# Side-chain choices in a minibinder for a Nocardia DUF4440 protein

Target, a DUF4440 domain-containing protein from Nocardia seriolae: MSTTDTTVARFLDRLADAWKTNDGTALAELFTTDGSIINPFGERADGRPAIAAMYTRYFEGMLAGTTTTCTLDTLRPVSDTTALLDAEQIITAFTGETALAVHLSALLHRDGDTWQFIDCRPYVPASRP

Starting binder, 88 residues: SYYTAEEFEELLEEFEEFVRDEMSPARRPAMEQLGRFFRRQFRDYRRAADDEDDPERAERYLEIADRVYDFLEDSLEFLQRRARRARR

The binder's second and third helices face a site that combines nonpolar target residues, including F41, M62, F94, L100 and V124, with exposed loop backbone and the acidic E60 and E97. All structures and outcomes here are computed, and none has been tested experimentally.

Each round makes one change to the baseline, the best binder so far, and the change is kept only if predicted binding improves.

## Round 1: L34H

Binder L34, in helix 2, rests against target F41, L100 and V124. How does histidine fare there?

Prediction: The design is predicted to bind worse. H34 keeps those neighbors and adds target P40 and M62, but a rigid polar ring probably fits this nonpolar patch poorly.

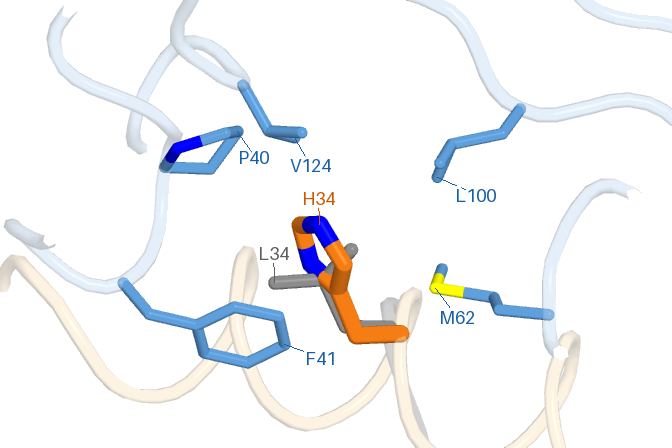
L34H, with the old side chain gray, the new one orange, and target P40, F41, M62, L100 and V124 blue. Dashes in these pictures mark polar contacts in a single prediction; the discussion ignores those that don't recur across predictions.

## Round 2: R40D

In helix 2, R40 forms a salt bridge with target E97 and touches T98. What does reversing its charge do?

Prediction: Predicted affinity holds about level. D40 loses the bridge but hydrogen-bonds to target T98, which may compensate.

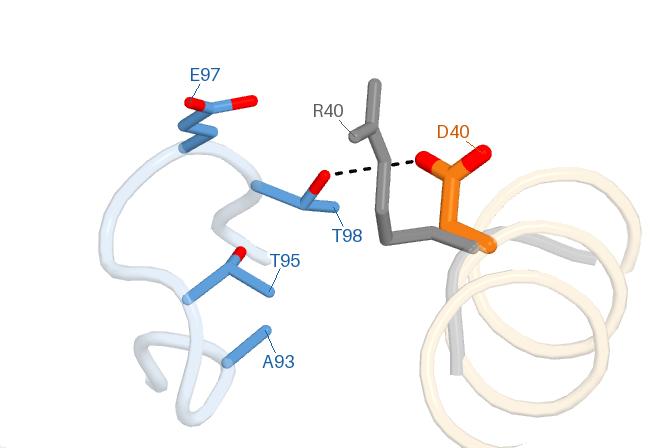
R40D beside target E97 and T98.

## Round 3: F38W

F38, in helix 2, contacts target F41 and M62. What follows from enlarging it to tryptophan?

Prediction: Predicted affinity falls. W38 has the same partners, but binder Y45 loses its hydrogen bond to the backbone of target G65. The larger ring may shift how the helix sits.

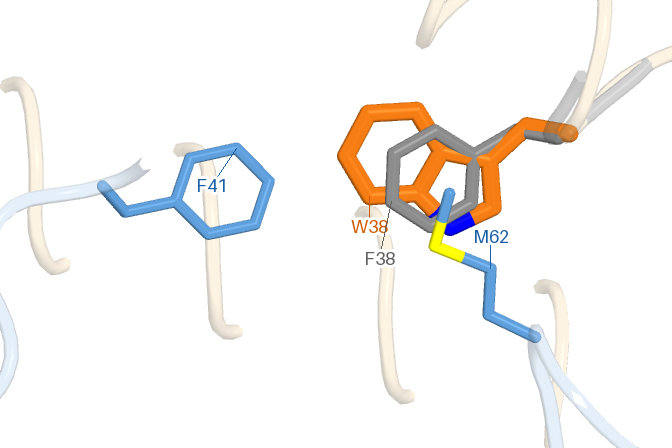
F38W with target F41 and M62.

## Round 4: R40M

What if uncharged methionine replaces R40, the partner of target E97 and T98?

Prediction: The design is predicted to bind about as well. M40 retains only the contact with target T98, suggesting that the salt bridge contributes little.

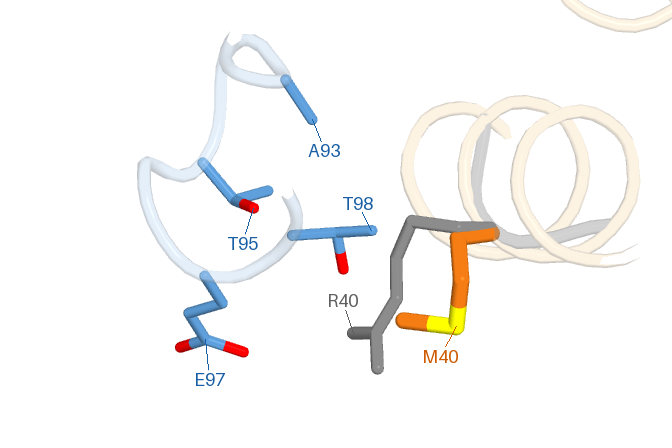
R40M near target E97 and T98.

## Round 5: L34Q

Glutamine is polar and flexible. How does it compare with L34 against target F41, L100 and V124?

Prediction: Predicted affinity hardly moves. Q34 loses target L100 but keeps the other two. Unlike histidine, it can perhaps turn its polar end aside.

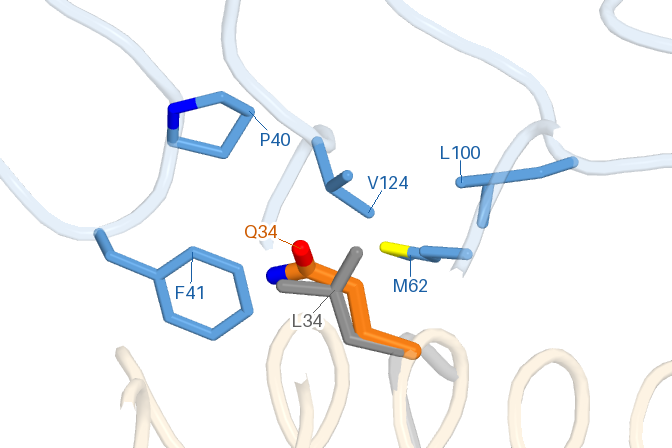
L34Q among target F41, L100 and V124.

## Round 6: S75V

S75, in helix 3, lies against target F41. What happens with valine?

Prediction: The design is predicted to bind better, and S75V enters the baseline. V75 still meets target F41, which binder M31 now touches too. Valine's methyl groups probably cover the aromatic ring better than a hydroxyl does.

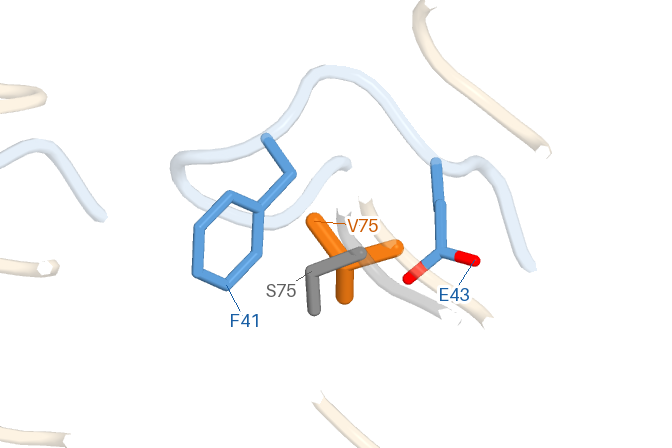
S75V beside target F41 and E43.

## Round 7: P29L

P29, early in helix 2, touches target A126. Does leucine make a difference?

Prediction: Predicted binding stays much the same. L29 only grazes target A126 and R128, consistent with a peripheral position.

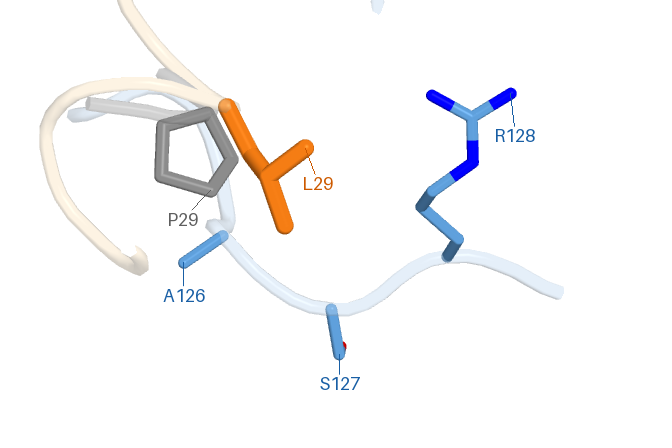
P29L near target A126, S127 and R128.

## Round 8: A30V

A30, in helix 2, sits against target V124. What do valine's two extra carbons do?

Prediction: They lower predicted affinity. V30 reaches target A126 as well as V124, but its branched side chain may crowd a close approach between the chains.

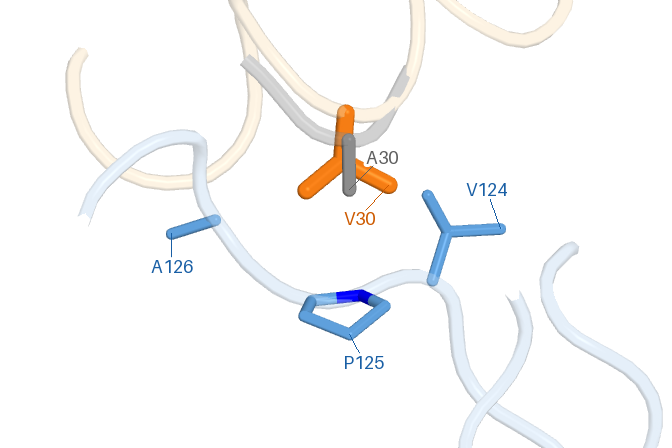
A30V facing target V124, P125 and A126.

## Round 9: D44Y

In the baseline, D44 of helix 2 contacts target F94 and T95. How does tyrosine compare?

Prediction: This variant is predicted to bind worse. Y44 keeps both partners, while binder A48 loses touch with target F94. The ring may disturb the fit of that loop.

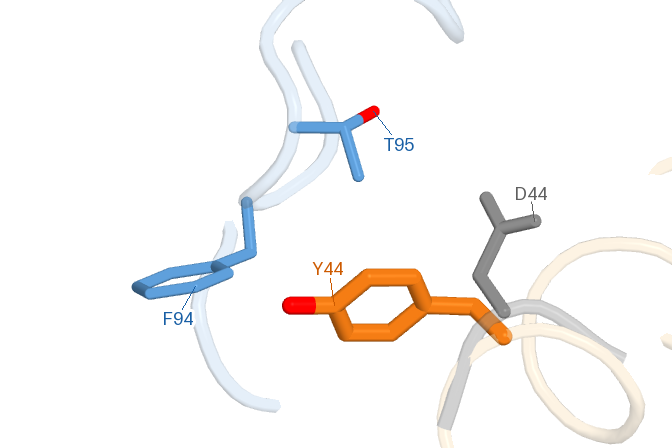
D44Y with target F94 and T95.

## Round 10: F37N

F37, midway along helix 2, nestles among target M62, L63, A99 and L100. What is the effect of asparagine?

Prediction: Predicted affinity falls sharply. N37 touches target L100 and hydrogen-bonds to the A99 backbone, but loses M62 and L63. One bond probably cannot repay the cost of burying an amide in a nonpolar pocket.

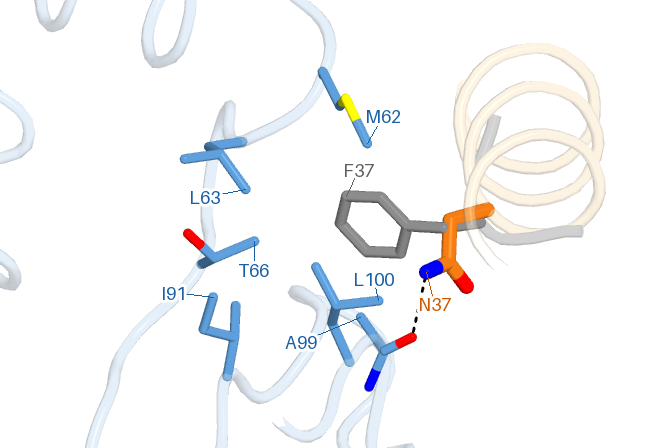
F37N among target M62, L63, A99 and L100.

## Round 11: F37V

How does valine serve in place of F37 against target M62, L63, A99 and L100?

Prediction: It is predicted to bind about as well as the baseline. V37 holds target M62 and L100, and binder L34 and Q41 gain packing against that methionine. Nonpolar character seems to matter more than size here.

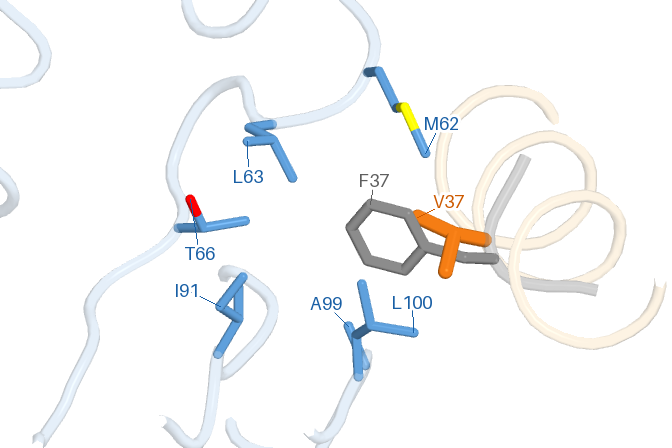
F37V with target M62, L63, A99 and L100.

## Round 12: R67Y

R67, in helix 3, leans on target E60. What does exchanging it for tyrosine do?

Prediction: Little happens to predicted affinity. Y67 also leans on target E60, so a positive charge appears unnecessary.

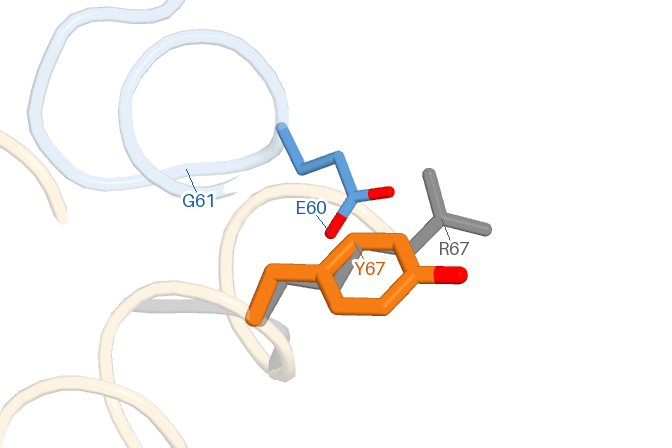
R67Y beside target E60 and G61.

## Round 13: R27Q

R27, in helix 2, just brushes target P40 and F41. What happens with glutamine?

Prediction: Predicted binding is essentially unchanged. Q27 makes no lasting contact with the target, and there is probably little to lose at this position.

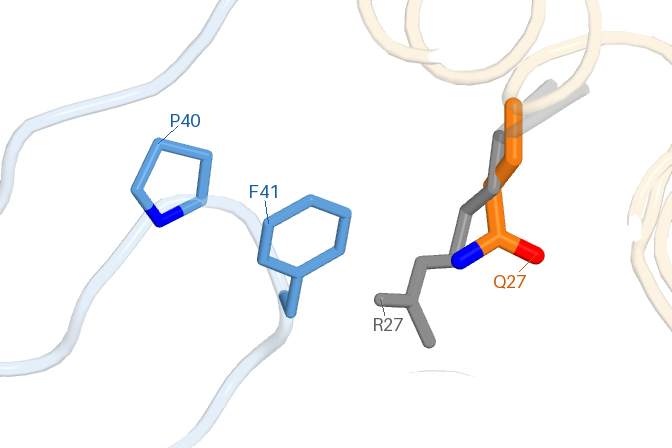
R27Q near target P40 and F41.

## Round 14: A30F

What if a phenylalanine replaces A30 against target V124?

Prediction: The binder is predicted to bind worse. F30 touches target V124, but binder Q33 and L34 both lose it. Although hydrogen bonds form elsewhere, the ring seems to displace its neighbors, again suggesting limited room.

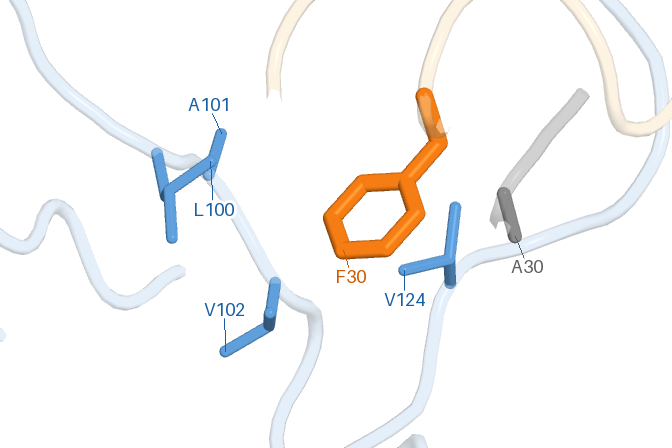
A30F with target L100, A101, V102 and V124.

## Round 15: P29R

How does a long, charged arginine compare with P29 beside target A126?

Prediction: The two have similar predicted affinity. R29 hydrogen-bonds to the backbone of target A126, but at the rim, competition from water may cancel the benefit.

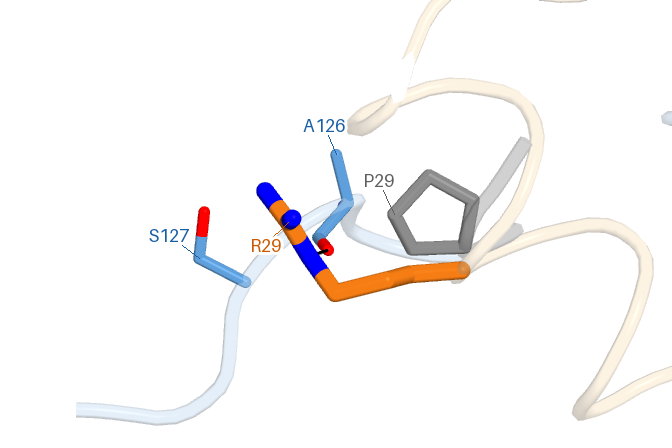
P29R beside target A126 and S127.

## Round 16: D44T

Threonine is neutral and close to aspartate in size. What follows when it replaces D44 against target F94 and T95?

Prediction: Predicted affinity drops. T44 loses target T95, and binder A48 again parts from target F94. That loss, shared with tyrosine, suggests that aspartate helps seat this loop.

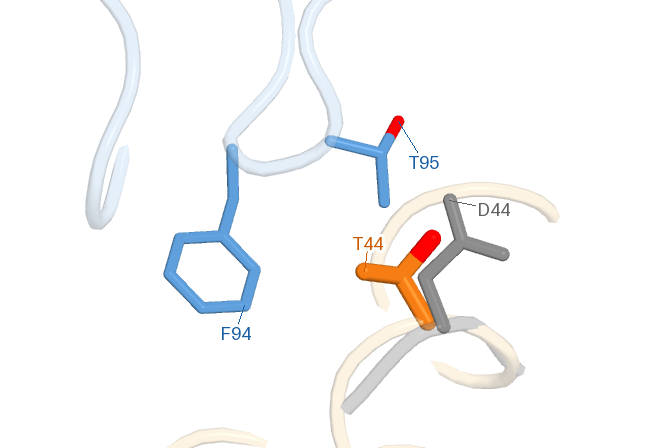
D44T facing target F94 and T95.

## Round 17: F71N

F71, in helix 3, lies against target R57, Y58 and M62. What is the effect of asparagine here?

Prediction: Predicted affinity rises, and F71N joins S75V in the baseline. N71 still touches target Y58 and M62 and hydrogen-bonds to the backbone of R57 and M62. Its amide probably satisfies backbone groups that a phenyl ring can only cover.

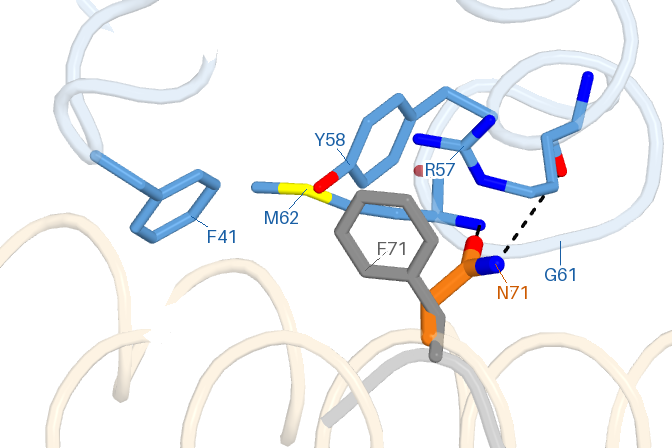
F71N among target R57, Y58 and M62.

## Round 18: F37I

F37 now contacts target M62, T66, A93 and L100. How does isoleucine fare?

Prediction: The design is predicted to bind comparably. I37 meets target A99 and L100, while binder Q41 gains packing against target M62. As with valine, a smaller nonpolar group seems sufficient.

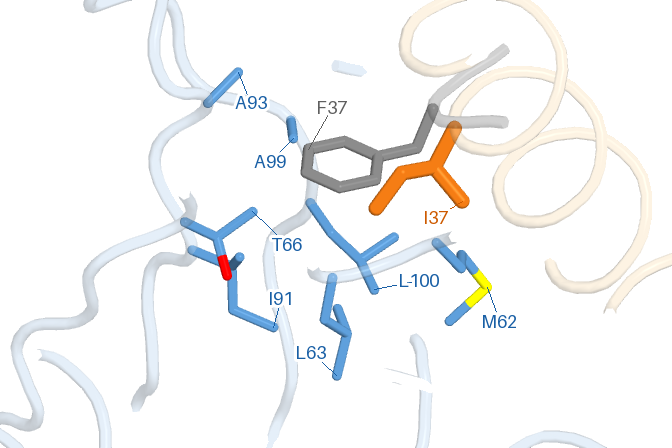
F37I with target M62, T66, A93, A99 and L100.

## Round 19: L34E

L34 now touches target P40, F41, L100 and V124. What does negatively charged glutamate do?

Prediction: Predicted affinity stays roughly where it is. E34 keeps only target F41 and V124. The contacts do not explain this tolerance, though glutamate shares glutamine's flexibility.

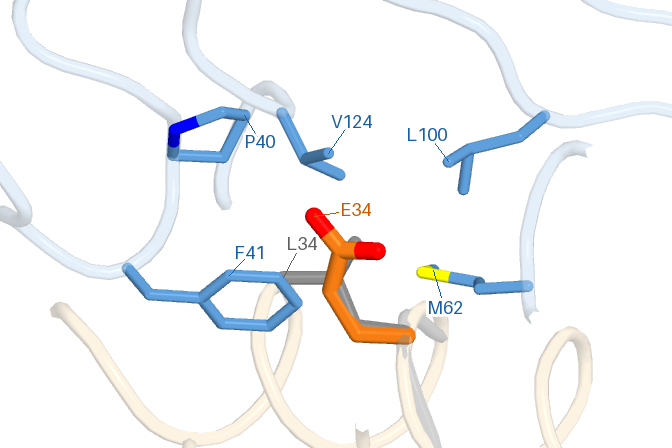
L34E among target P40, F41, L100 and V124.

## The final design: S75V and F71N

The best design carries S75V and F71N and is predicted to bind far better than the start, with a confidently modelled interface.

Final binder: SYYTAEEFEELLEEFEEFVRDEMSPARRPAMEQLGRFFRRQFRDYRRAADDEDDPERAERYLEIADRVYDNLEDVLEFLQRRARRARR

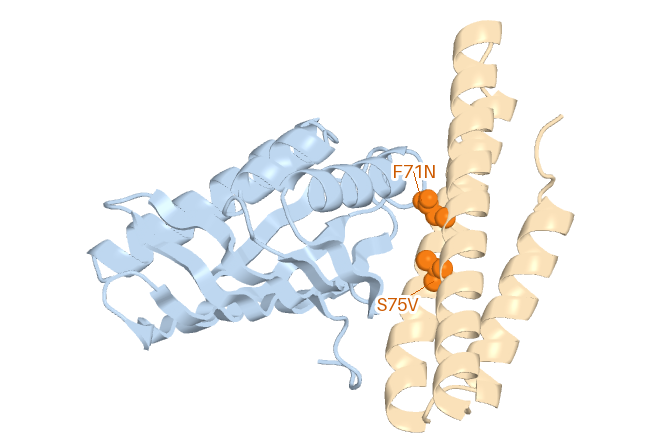
The final complex, with the target pale blue, the binder pale orange, and the S75V and F71N side chains as orange spheres.

## What this target wants from a binder

On binder helix 3, the predictions favor a compact nonpolar side chain at 75, against target F41 and Y58, and asparagine at 71, bonding to the backbone of target R57 and M62.

On helix 2, they favor a nonpolar residue at 37 beside target L100, where phenylalanine, valine and isoleucine all serve. They also favor keeping the small A30 against target V124, F38 against target F41 and M62, and D44 at the target's F94–T95 loop. Binder Q41, Y45 and R82 supply further hydrogen bonds to the target backbone, though no round tests them. Binder positions 27, 29, 40 and 67 tolerate the changes tried, and 34 accepts leucine or a flexible polar chain.

The predictions disfavor added bulk at binder positions 30 and 38, histidine at 34, tyrosine or threonine at 44, and above all asparagine at 37. The same phenylalanine-to-asparagine change has opposite effects at 37 and 71, which suggests that an amide pays where it can make several backbone bonds while preserving most of the packing.